Mutating a minibinder against a bacterial CSD domain-containing protein

The target was a bacterial CSD domain-containing protein with the sequence: MKQGTVKWFNADKGYGFITTEDGDVFVHFSAINKDGFKTLEEGEKVSLDVEEGDRGPQAANVTPVEG

The starting design was an 81-residue minibinder with the sequence: MSAEEVIRLAEELIEEAEEMGEDAEFYLEIARDMLRDIRRLAELLAASGSSTTATKLRIAKRQFLDLYRFVKKWLERKRNQ

However plausible, the structures and binding effects described here were computed, not measured.

In round 1, following F26H+R69L, predicted binding to the target was essentially unaltered from the starting design, which remained the reference, or best design so far. Binder F26, in helix 2, had rested against target F26, H28 and R55. Histidine kept only R55 but hydrogen-bonded to it, while R69L in helix 3 removed a positive charge near target K7. Gains and losses may have cancelled.

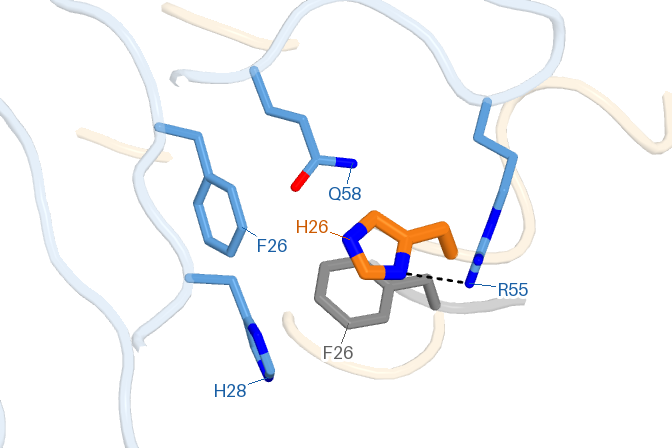
F26H beside target F26, H28, R55 and Q58, with the old side chain gray, the new one orange and target residues blue. In every panel, a dashed line is a polar contact in that particular model; the discussion ignores those that don't recur across predictions.

The L67P+R77M variant of round 2 showed greatly reduced binding in the prediction. Binder L67 had touched target F17 and F26, whereas proline reached only F17, and R77M removed a salt bridge to target E52. Proline lacks a backbone amide hydrogen and may also have disturbed helix 3, which held both positions.

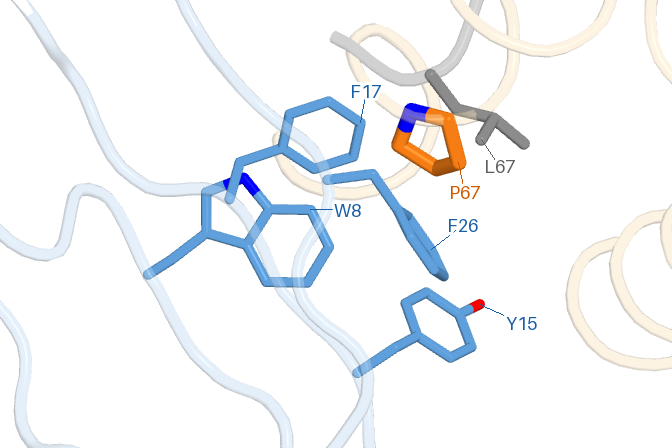
L67P with target W8, Y15, F17 and F26.

Round 3 modeled I30E+R62M, which appeared to impair binding. Binder I30, in helix 2, had lain against target Y15 and F26. Glutamate hydrogen-bonded to Y15 but lost F26. Position 62 made no stable contact before or after, so the likelier cause was a charge placed against aromatic rings.

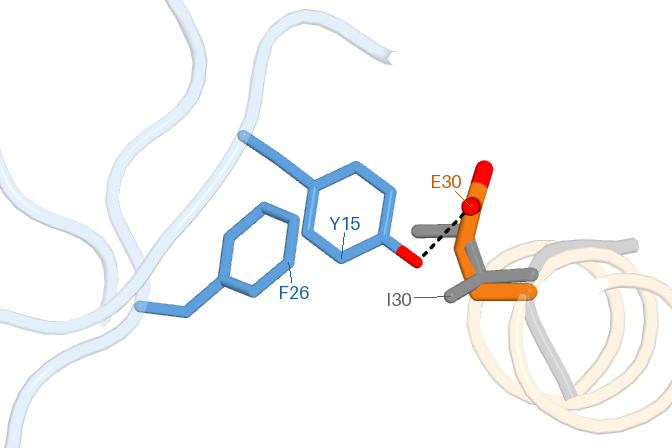
I30E beside target Y15 and F26.

In round 4, following D23A+Y27W+L67R, predicted binding was sharply reduced. In helix 2, binder D23 had only grazed the target, but Y27 had touched target F26 and R55 and hydrogen-bonded to Q58 and the R55 backbone. The variant could not be placed reliably, so its contacts were unknown. A larger ring at 27 and a charge at 67 were both plausible liabilities.

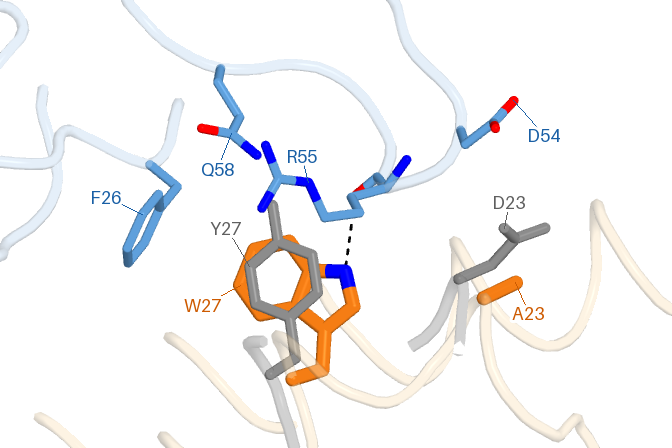
D23A+Y27W with target F26, D54, R55 and Q58.

The Y27N+F70Y variant of round 5 showed reduced binding in the model. The short asparagine lost the hydrogen bonds of binder Y27. In helix 3, Y70 kept the phenylalanine's contacts with target F17, F26 and P57 and added hydrogen bonds to the backbone of R55 and P57, apparently without making up the loss.

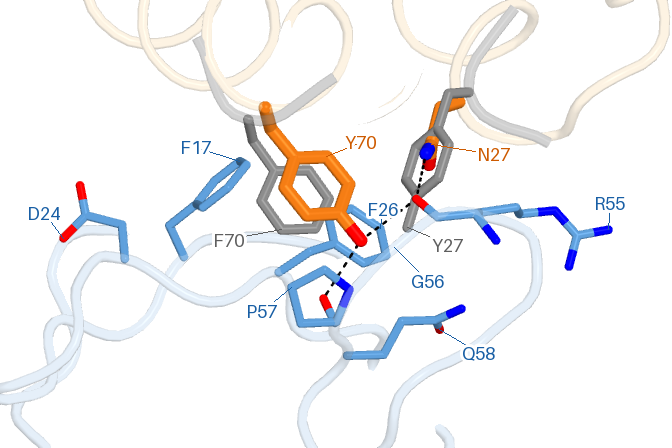
Y27N+F70Y with target F17, F26, R55, P57 and Q58.

Round 6 modeled Y27E+R69D+R77M, and the combination appeared to weaken binding. Binder E27 traded the tyrosine's packing and hydrogen bonds for a salt bridge to target R55. D69 made no lasting contact, and M77 lay against target R55 and G56 instead of pairing with E52. The new charge pair seemed insufficient to replace what was removed.

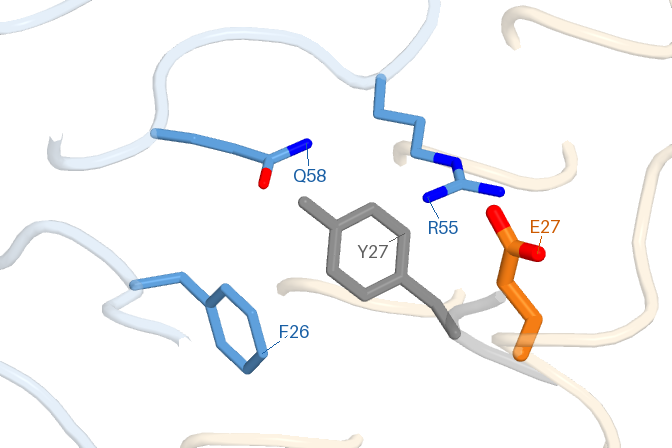
Y27E beside target F26, R55 and Q58.

In round 7, following D66E+F70A, computed binding was reduced. In helix 3, glutamate preserved the salt bridge to target K7 and the hydrogen bond to W8 made by binder D66. Alanine at 70 still touched target F17 but no longer reached F26 or P57, making the missing ring the more probable cause.

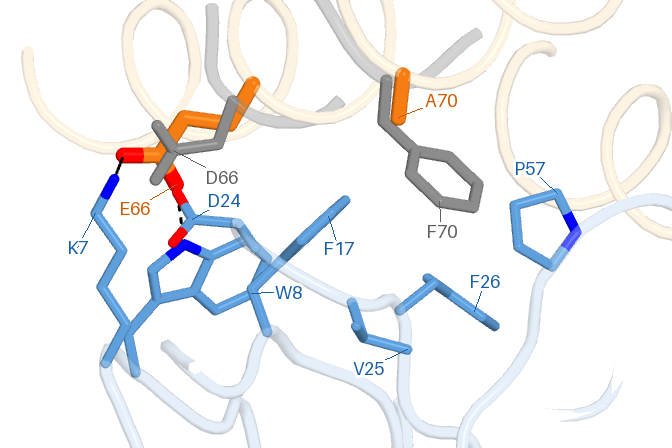
D66E+F70A with target K7, W8, F17, F26 and P57.

The D33Q+Q63V variant of round 8 showed weaker predicted binding. Binder D33, in helix 2, had formed a salt bridge with target K13, which neutral glutamine only brushed. Valine at 63 kept the contact with target W8, although its β-branched shape may have suited helix 3 poorly. Either mutation could have been responsible.

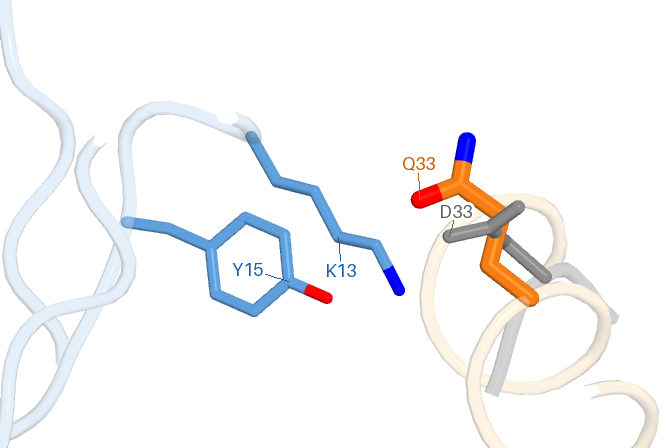
D33Q beside target K13 and Y15.

Round 9 modeled M34V+Q63L+D66V, which appeared to impair binding severely. In helix 2, V34 scarcely reached target Y15, on which methionine had rested, while L63 stayed against target W8. V66 could form neither the salt bridge to target K7 nor the hydrogen bond to W8, and losing these polar anchors probably contributed.

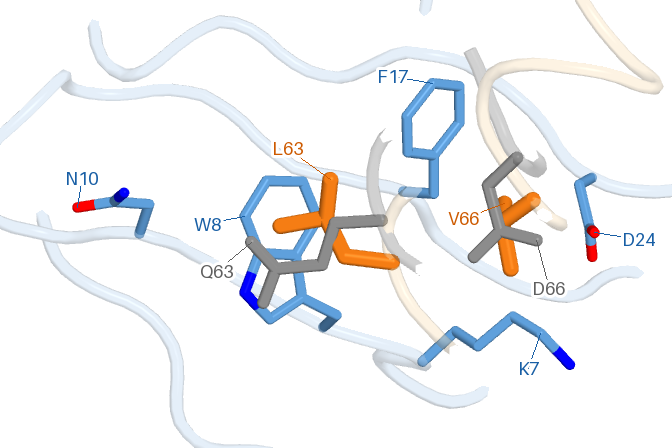
Q63L+D66V with target K7, W8, N10, F17 and D24.

In round 10, following L67K+F70I, predicted binding fell steeply, and no reliable bound arrangement emerged. Binder L67 and F70 had together covered target F17 and F26, on the target's strands. Adding a charge while removing a ring presumably left a poor match for this hydrophobic surface.

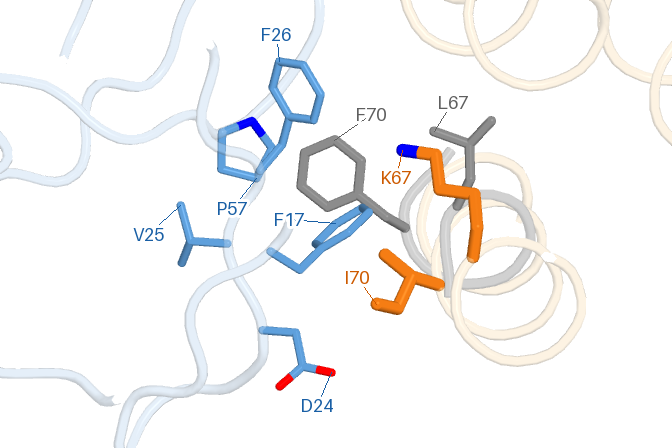
L67K+F70I with target F17, F26 and P57.

The D33S+Q63E variant of round 11 showed roughly unchanged binding in the model, and the starting design was still the reference. Serine replaced the salt bridge to target K13 with a hydrogen bond, while E63 stayed against target W8 and gained a hydrogen bond to N10. Unlike in round 8, both positions had polar partners, which may explain the tolerance.

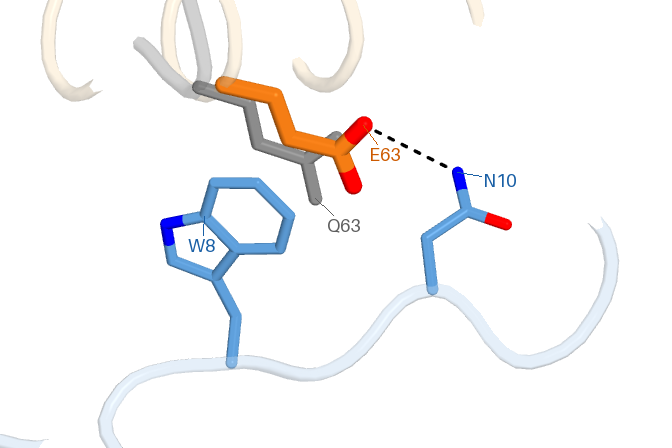
Q63E beside target W8 and N10.

Round 12 modeled F26Y+I30M+M34Q, which appeared to enhance binding and became the reference. Along helix 2, Y26 kept target F26 and R55 but lost H28, and M30 covered target Y15 and F26 as isoleucine had. Q34 exchanged packing against target Y15 for a hydrogen bond to it and also touched K13. Elsewhere, binder Q63 gained a hydrogen bond to target N10, and binder W74 gained one to the backbone of target D54, although binder L67 drew away from target F17. The added polar contacts may have helped, but no mutation could be credited alone.

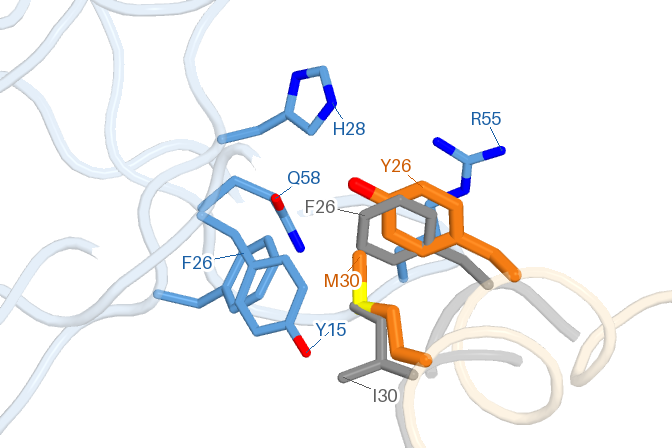
F26Y+I30M with target Y15, F26, H28 and R55.

In round 13, following Y26F+Q63E, predicted binding was about the same, and the reference was kept. The restored phenylalanine regained target H28, and E63 contacted target W8 and N10 just as glutamine had. This suggested that the hydroxyl of binder Y26 was not essential to the preceding gain.

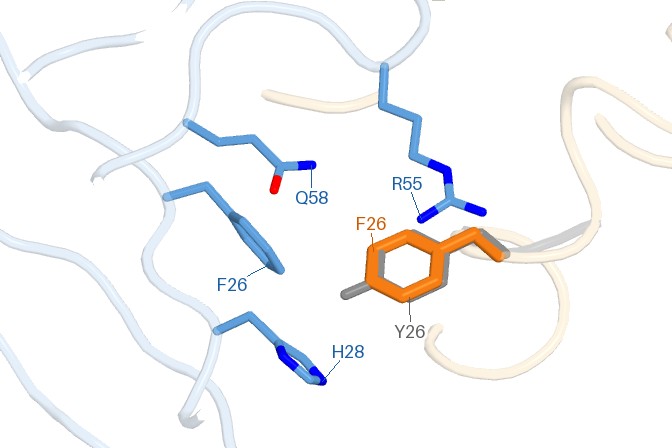
Y26F beside target F26, H28, R55 and Q58.

The E15R+I38L variant of round 14 showed improved predicted binding and became the reference. Neither position 15 in helix 1 nor position 38 in helix 2 engaged the target consistently, before or after. The contacts did not explain the gain, though an effect on the binder's own fold was possible.

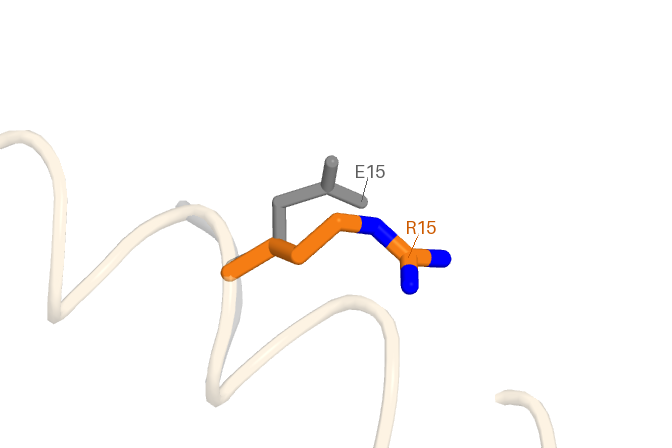
E15R, with no target residue near enough to be drawn.

Round 15 modeled Y26F+M30I+W74L, which appeared to impair binding. Binder positions 26 and 30 kept their partners. In helix 3, L74 still touched target R55 but could not replace the tryptophan's hydrogen bond to the D54 backbone, although binder K78 gained one there. Since Y26F had been tolerated in round 13, W74L, M30I or both were the likelier cause.

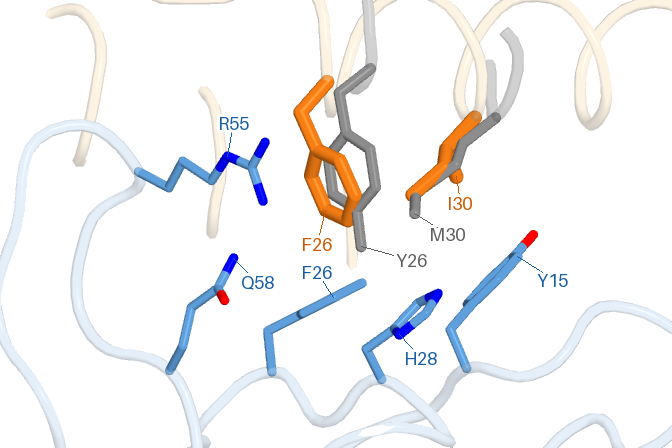
Y26F+M30I with target Y15, F26, H28 and R55.

In round 16, following Y26D+D37Y, computed binding was greatly reduced. Binder D26 formed a salt bridge with target R55 but lost contact with target F26. Further along helix 2, Y37 gave up the aspartate's salt bridge to target K13 and found no stable partner. As in round 6, an acid facing R55 did not appear to offset the loss of a ring and an existing charge pair.

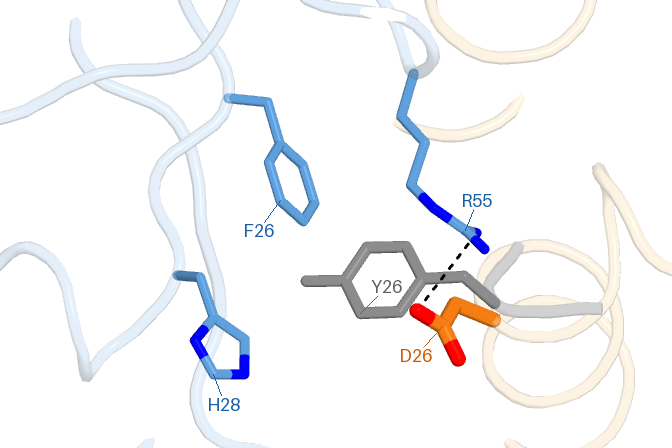
Y26D beside target F26, H28 and R55.

The L67F+Y68R variant of round 17 showed improved binding in the prediction and became the reference. In helix 3, F67 only grazed target Y15 and F17, as leucine had in the preceding reference, and position 68 had no persistent contact with either side chain. The contacts therefore left this gain unexplained.

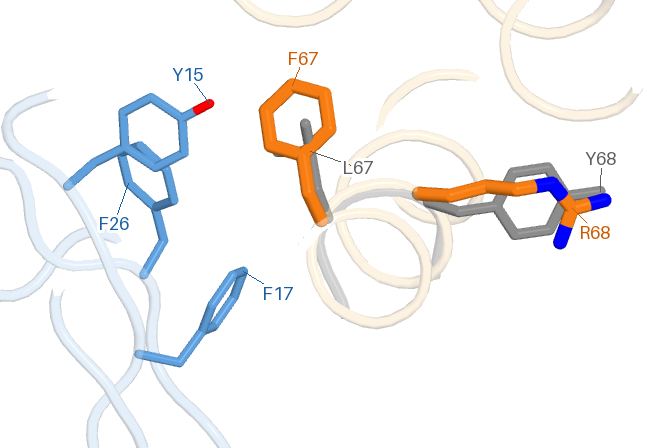
L67F+Y68R with target Y15, F17 and F26.

The best design overall carried F26Y+I30M+M34Q, E15R+I38L and L67F+Y68R. It had a confidently modeled interface and was predicted to bind far better than the starting design.

Its sequence was: MSAEEVIRLAEELIREAEEMGEDAEYYLEMARDQLRDLRRLAELLAASGSSTTATKLRIAKRQFLDFRRFVKKWLERKRNQ

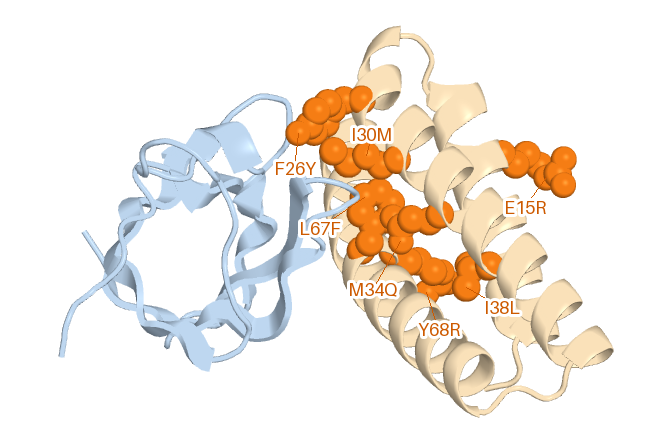
The whole final complex, with the target pale blue, the binder pale orange and side chains that differ from the start as orange spheres.

Taken together, the predictions favored a binder that covered the target's aromatic strand residues Y15, F17 and F26, and the loop around R55, with large uncharged side chains from helices 2 and 3. This meant tyrosine or phenylalanine at binder position 26, tyrosine at 27, methionine at 30, phenylalanine at 70 and tryptophan at 74, with a hydrophobic residue such as phenylalanine at 67. Binder Y27 and W74 combined packing with hydrogen bonds to the loop's backbone.

Around this core, the predictions favored polar partners: an acid at binder position 66 for target K7 and W8, aspartates at 33 and 37 for target K13, glutamine at 34 for target Y15, glutamine or glutamate at 63 for target W8 and N10, and arginine at 77 for target E52. Serine at 33 and histidine at 26 were tolerated in the combinations tried.

Predicted binding declined in variants with acids at binder positions 26, 27 or 30, a positive charge or proline at 67, aliphatic replacements at 70 or 74, or no charge at 37, 66 or 77. Because every round combined mutations, these preferences were inferences rather than isolated effects.